Researcher: The target is the ATP-dependent Clp protease adaptor ClpS from an Armatimonadota bacterium: MSVAEMRTGTATDERQDTGTDAGLTLPRKVVLHNCSCHTFQQVIVALVKSLNMSTDQAEQLAWMVHLTGAAVVYEGDVERCELIASQIEAWAGPGSTGLPLKVTVEE

The starting nanobody, numbered sequentially along its chain, is: QVQLQESGGGLVQAGGSLRLSCAASGSVSSLKNVGWYRQAPGKQREFVAISHGEKTKYAGSVKGRFTISRDNAKNTVYLQMNSLEPEDTAVYYCNVLQNLVLYWGQGTQVTVSA

Predicted complex (target, then binder):
Amino acid sequence: MSVAEMRTGTATDERQDTGTDAGLTLPRKVVLHNCSCHTFQQVIVALVKSLNMSTDQAEQLAWMVHLTGAAVVYEGDVERCELIASQIEAWAGPGSTGLPLKVTVEE
Amino acid sequence: QVQLQESGGGLVQAGGSLRLSCAASGSVSSLKNVGWYRQAPGKQREFVAISHGEKTKYAGSVKGRFTISRDNAKNTVYLQMNSLEPEDTAVYYCNVLQNLVLYWGQGTQVTVSA
């Protein structure tokens, strides 16, 4: 198992260059963490809008987060994971404390 | 692909008990995230119970009366339903979340008469 280091820069297409060498990259995971700061419905909407999943699937994942403290909601390349994590935070909005929904990108 | 088949539904008097079974077949790797939902006539499908590993959660209306369990050797999920009330009348569906894909069974009818 190896990890390919992804590089970022200011060029217009640099993220596109890294997807194919050796065909092996370590997938990243978007992990949603439990909090009491957002309603169940806010979490479901965020998942549906960000991942285009069914409301049934989003509800099942929200229950899993509630039960276990965290759940993987997406797996893929780092660029896609970072985009999805950002979208989840944006769609969920601030919680009751004013803080965003906790979403991480992990190995 | 995972296929799910519920069984064990039927007609029962109020106060009675039923045990629903949900047999999983096909490409089953584990039964880690499993759930039961129900849909009464004219209503939206609603949550009943969910299990992940050894942790469980129940809808308030069934807590203390219903118990979700599983037998991993048989790839089967169960819902033990005690102290049934007419309001429990519905089609009951099991589901399994595996590799970020949610699979549903076809449902089994439970009818609780007064």

Modeller: All structures and binding outcomes here are computed, not measured.

Researcher: The first step is L to G at position 100, in the nanobody's CDR3. What happens?

Modeller: It is a large predicted loss. L100 rests against the target's strand residues V73 and Y74, and its backbone hydrogen-bonds to target Q57. Glycine has no side chain to cover that patch and may loosen the loop, and no reliable complex emerges. The starting design remains the template, meaning the best design so far.

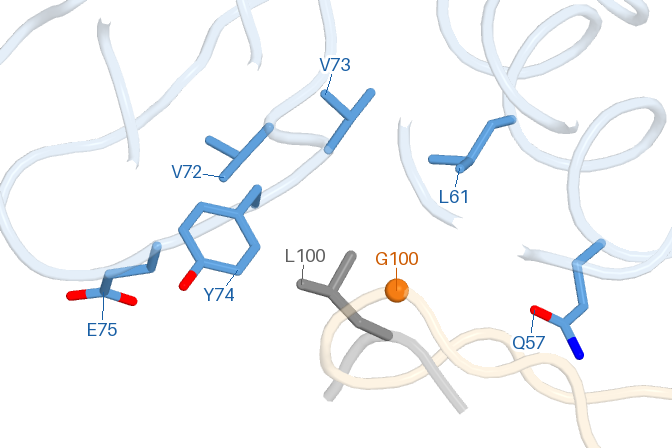
L to G at position 100 near target Q57, V73 and Y74, with the old side chain gray, the new one orange and target residues blue. These views use one predicted model apiece and draw its polar contacts as dashes; the text follows the consensus of the predictions, so the two can differ.

Researcher: What about H to Y at position 52, in CDR2, together with L to G at 100?

Modeller: Predicted binding is much weaker. H52 touches target M64 and T68 in the template, but this variant has no dependable placement. The glycine is damaging enough alone, so the tyrosine's effect stays unknown.

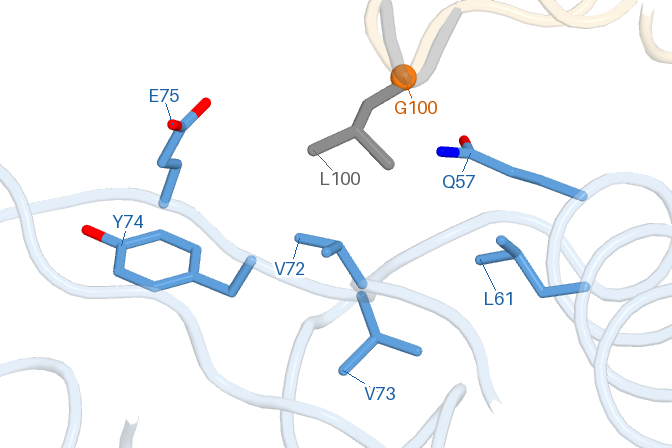
L to G at position 100, overlaid on the template's pose near target Q57, V73 and Y74.

Researcher: Next come N to D at position 33, in CDR1, and V to I at 101, in CDR3.

Modeller: The pair underperforms in silico, and its position on the target is uncertain. N33 hydrogen-bonds to target Q60 and touches M64, while V101 makes no lasting contact. A charge beside methionine could be costly, but the two replacements cannot be separated.

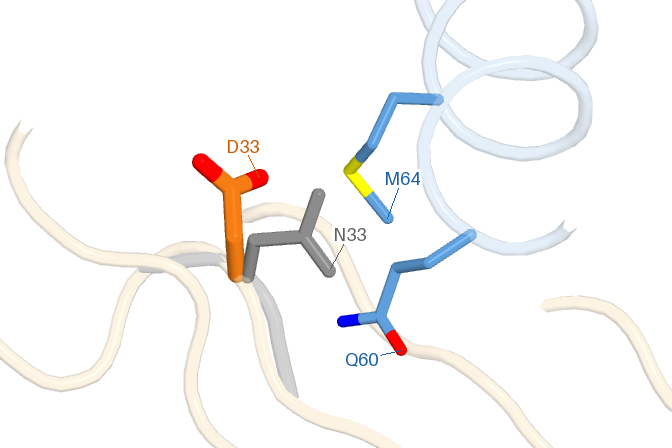
N to D at position 33, with target Q60 and M64.

Researcher: And L to I at position 102, also in CDR3?

Modeller: That is computed to be unfavorable. Leucine lies across target D56, Q57 and Q60, whereas isoleucine keeps only Q57. Both are equally large and nonpolar, so branching nearer the backbone probably fits this helical surface less well.

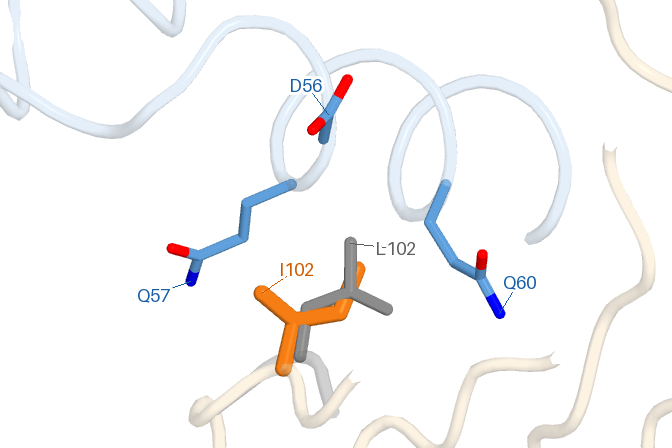
L to I at position 102, with target D56, Q57 and Q60.

Researcher: How does H to N at position 52 fare?

Modeller: Predicted binding is weaker. Asparagine stays polar but gives up the ring that meets target M64 and T68, and may cover them poorly. With the binding arrangement unresolved, that is only an inference.

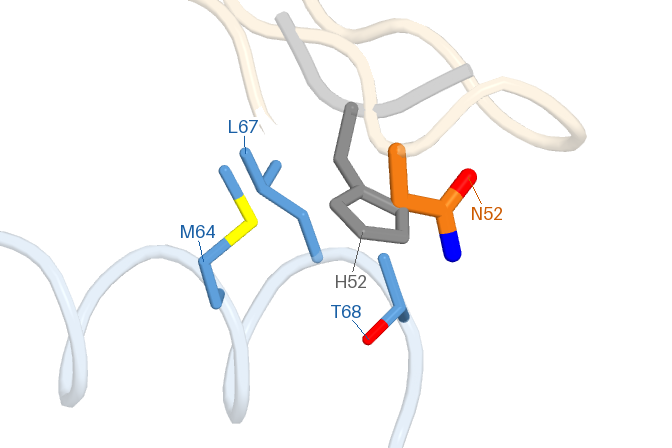
H to N at position 52, with target M64, L67 and T68.

Researcher: Suppose we take N to F at position 33.

Modeller: It underperforms badly in silico, with no trustworthy complex. Phenylalanine cannot make asparagine's hydrogen bond to target Q60, and its broad, rigid ring may be too bulky beside M64.

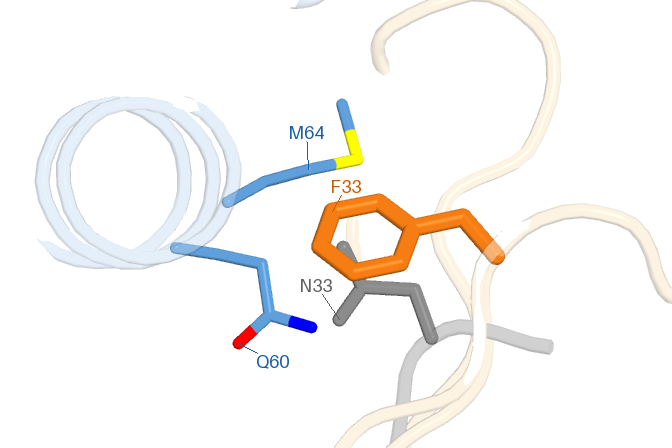
N to F at position 33, with target Q60 and M64.

Researcher: What does K to T at position 55, in CDR2, do?

Modeller: It brings a large predicted loss. The long lysine side chain lies against target L67 and T68. Short, branched threonine may not reach them, though the variant's placement is too uncertain to confirm this.

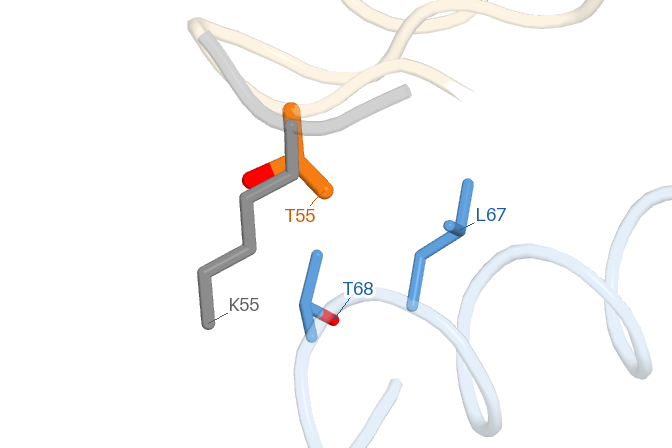
K to T at position 55, with target L67 and T68.

Researcher: Then there is L to E at position 97, in CDR3.

Modeller: This is computed to be strongly unfavorable. L97 sits against target Q60 and L61, and glutamate yields no convincing fit. Burying a carboxylate beside leucine would strip away its water with no opposite charge to compensate, which is a plausible cause.

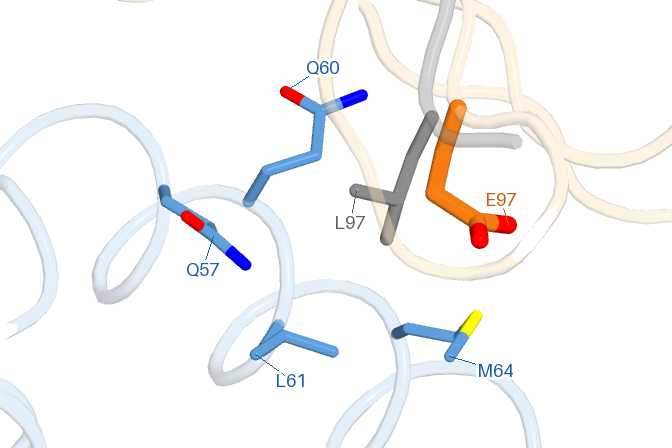
L to E at position 97, overlaid on the template's pose near target Q60 and L61.

Researcher: How about K to E at position 57, in CDR2?

Modeller: It outperforms the template in silico. Lysine touches target W63 and L67, and glutamate keeps only W63, so the contacts do not explain the gain. The reversed charge might suit the surroundings better. This becomes the template, carrying E57 forward.

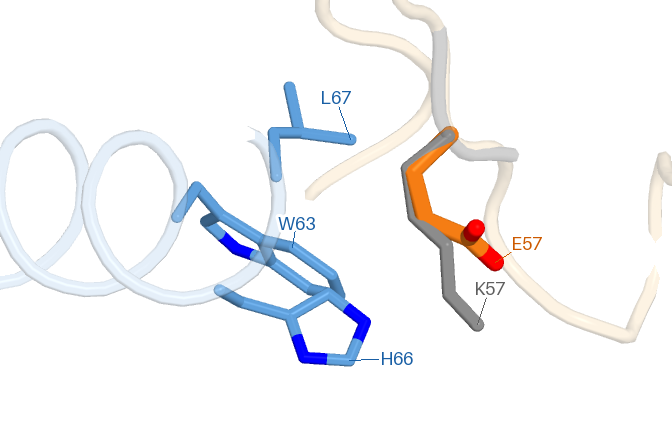
K to E at position 57, with target W63, H66 and L67.

Researcher: On that template, what follows from L to V at position 100?

Modeller: A large predicted loss. Valine retains the backbone hydrogen bond to target Q57 and the contact with V73, but misses Y74. Being nonpolar is apparently not enough, and the shorter side chain probably covers too little of the strand.

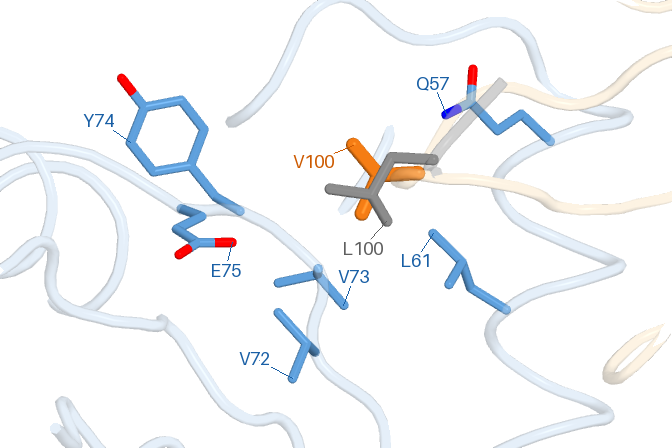
L to V at position 100, with target Q57, V73 and Y74.

Researcher: And L to N at position 102?

Modeller: Predicted binding is far weaker, and the nanobody finds no clear placement. Target D56, Q57 and Q60 have polar tips, but leucine can lie along their carbon stems. Asparagine has a similar outline without the nonpolar surface, suggesting that this position needs that surface as well as the shape.

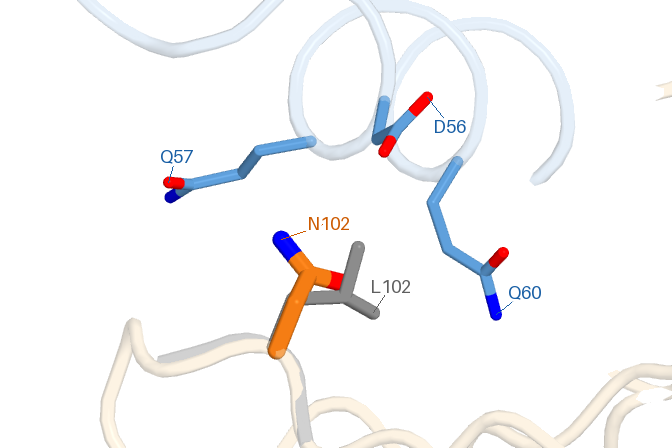
L to N at position 102, overlaid on the template's pose near target D56, Q57 and Q60.

Researcher: What comes of L to W at position 100?

Modeller: Tryptophan is computed to be very unfavorable. No reliable arrangement replaces leucine's contacts with target Q57, V73 and Y74. The double ring may simply be too large for the space.

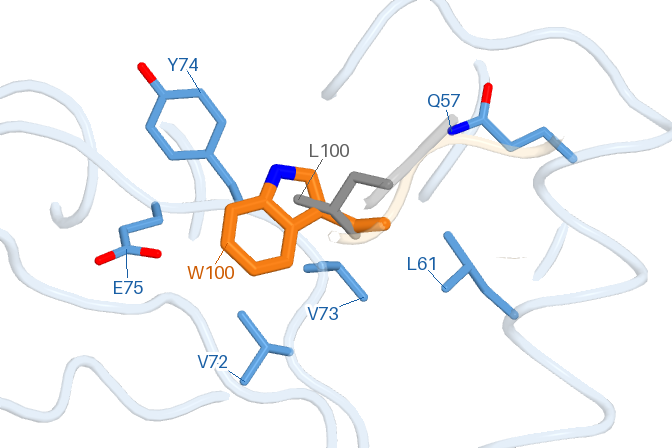
L to W at position 100, with target Q57, V73 and Y74.

Researcher: And L to M at the same position?

Modeller: Methionine underperforms in silico. It keeps the backbone bond to target Q57 and touches V73, but loses Y74. Elsewhere, nanobody Y37 loses contact with target E59, and nanobody K55 loses the hydrogen bond it makes in the template to the backbone of target L67. The whole nanobody may shift, so leucine's particular size and branching seem to matter.

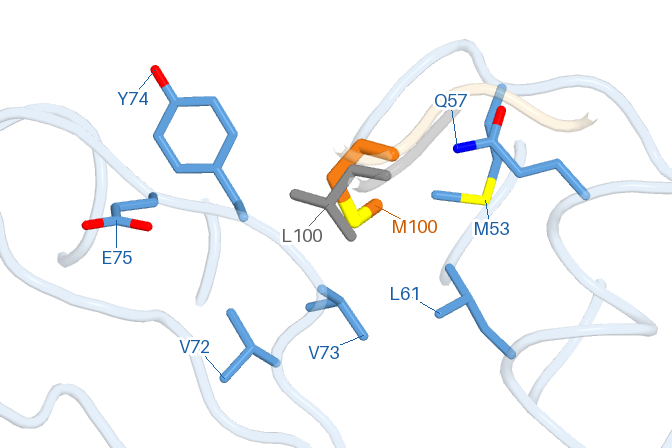
L to M at position 100, with target Q57, V73 and Y74.

Researcher: Now K to R at position 55, combined with L to N at 102.

Modeller: Together they give a large predicted loss and no credible complex. Arginine keeps the positive charge and might in principle replace lysine's bond to the backbone of target L67. But the asparagine, which removes leucine from target D56, Q57 and Q60, already does heavy damage alone, so arginine cannot be judged.

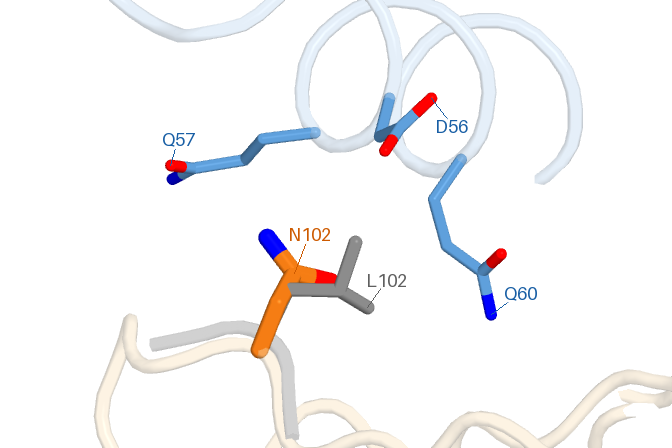
L to N at position 102, overlaid on the template's pose near target D56, Q57 and Q60.

Researcher: What happens with N to L at position 33?

Modeller: Predicted binding is much stronger. Leucine gives up the hydrogen bond to target Q60 and nestles against both Q60 and M64. Nanobody Y37 gains a hydrogen bond to target E59 and closer contact with Q60, and nanobody L100 now touches target L61, although nanobody I50 leaves Q60. Since phenylalanine fares poorly here, the site seems to prefer a moderate, flexible nonpolar side chain. L33 joins E57 in the template.

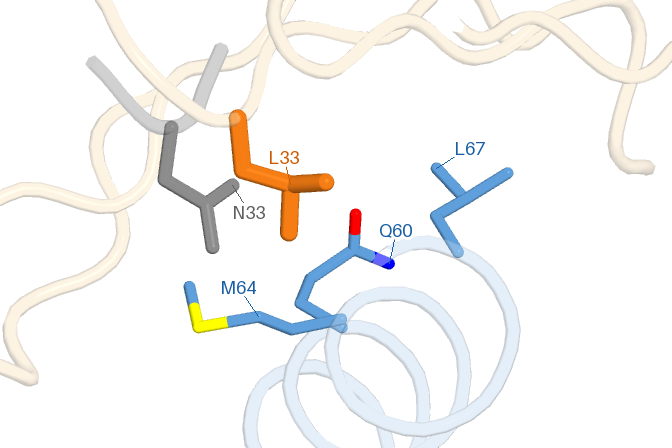
N to L at position 33, with target Q60, M64 and L67.

Researcher: Next is H to R at position 52.

Modeller: It underperforms by a wide margin in silico. In this template histidine meets target L67 and T68, while the arginine variant has no settled position. A long, charged side chain may be hard to accommodate there.

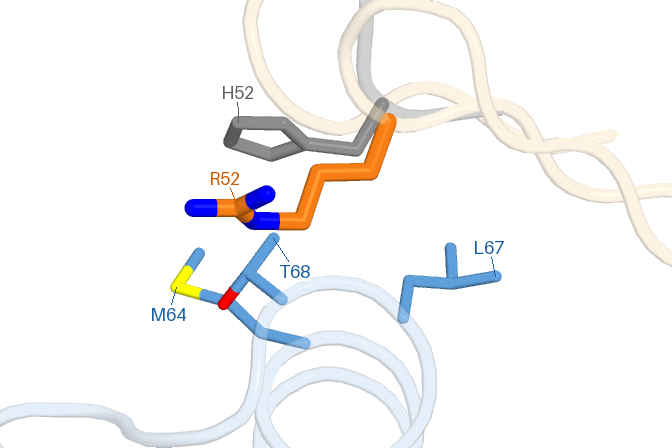
H to R at position 52, overlaid on the template's pose near target L67 and T68.

Researcher: What about I to V at position 50 with H to T at 52, both in CDR2?

Modeller: The pair is a predicted gain. Valine keeps isoleucine's contacts with target W63 and L67, and threonine keeps L67 but lets go of T68. Nanobody N95, already hydrogen-bonded to target Q60, now also presses against it. Smaller side chains may let the surfaces settle together, though asparagine's result at 52 suggests that smallness is not sufficient. Neither replacement can be credited alone, and both enter the template.

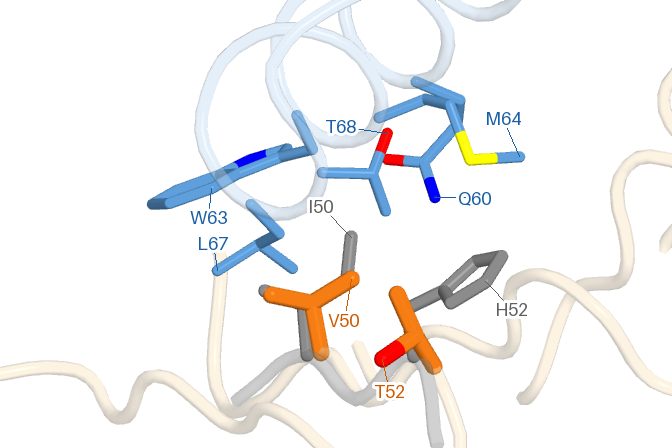
I to V at position 50 and H to T at 52, with target W63, L67 and T68.

Researcher: And T to R at position 52, with T to W at 56, also in CDR2?

Modeller: That is computed to be highly unfavorable, leaving no dependable complex. In the template, T52 touches target L67 and T56 only grazes it. Arginine at 52 also fares badly by itself on the previous template, so it may be responsible, and the tryptophan's share is unknown.

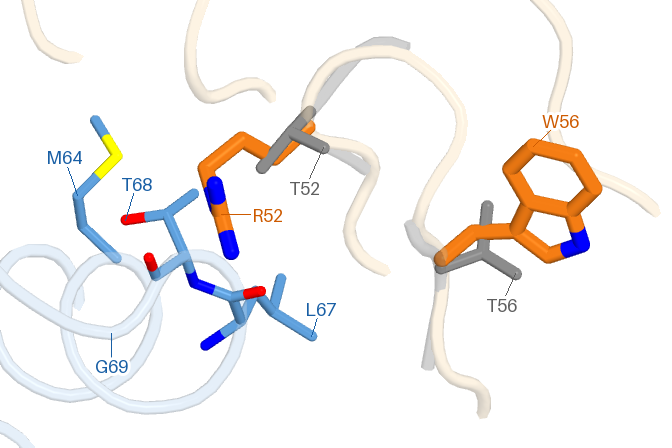
T to R at position 52 and T to W at 56, overlaid on the template's pose near target L67 and T68.

Researcher: Which design is best overall?

Modeller: The one carrying L33, V50, T52 and E57. Its predicted binding is much stronger than the starting design's, and its interface is modelled with confidence. Its sequence is: QVQLQESGGGLVQAGGSLRLSCAASGSVSSLKLVGWYRQAPGKQREFVAVSTGEKTEYAGSVKGRFTISRDNAKNTVYLQMNSLEPEDTAVYYCNVLQNLVLYWGQGTQVTVSA

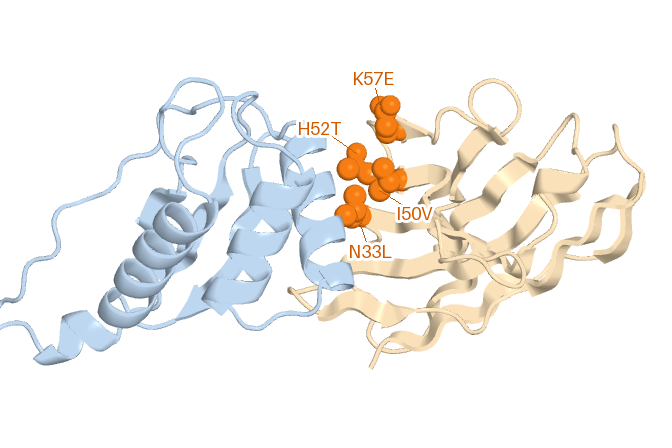
The whole final complex, with the target pale blue, the nanobody pale orange and side chains that differ from the start as orange spheres.

Researcher: So what does this target want from a binder?

Modeller: The predictions favor closely fitting nonpolar side chains along the target's helical surface from D56 to L67, extending to strand residue V73. Leucine is preferred at four nanobody positions: 33 against target Q60 and M64, 97 against Q60 and L61, 100 against L61 and V73, and 102 across D56, Q57 and Q60. In CDR2, they favor compact V50 and T52 as a pair beside target L67, lysine at 55 reaching the L67 backbone, and glutamate over lysine at 57 beside target W63.

Other contacts persist without being varied. Nanobody R45 forms a salt bridge with target D56, Y37 and N95 hydrogen-bond to target Q60, and the rings of F47 and W104 meet target W63 and D56 respectively.

The predictions disfavor large rings at nanobody positions 33 and 100, a negative charge at 97, asparagine at 52 or 102, arginine at 52, and threonine at 55. At 100 and 102, even close nonpolar relatives of leucine are predicted to weaken binding.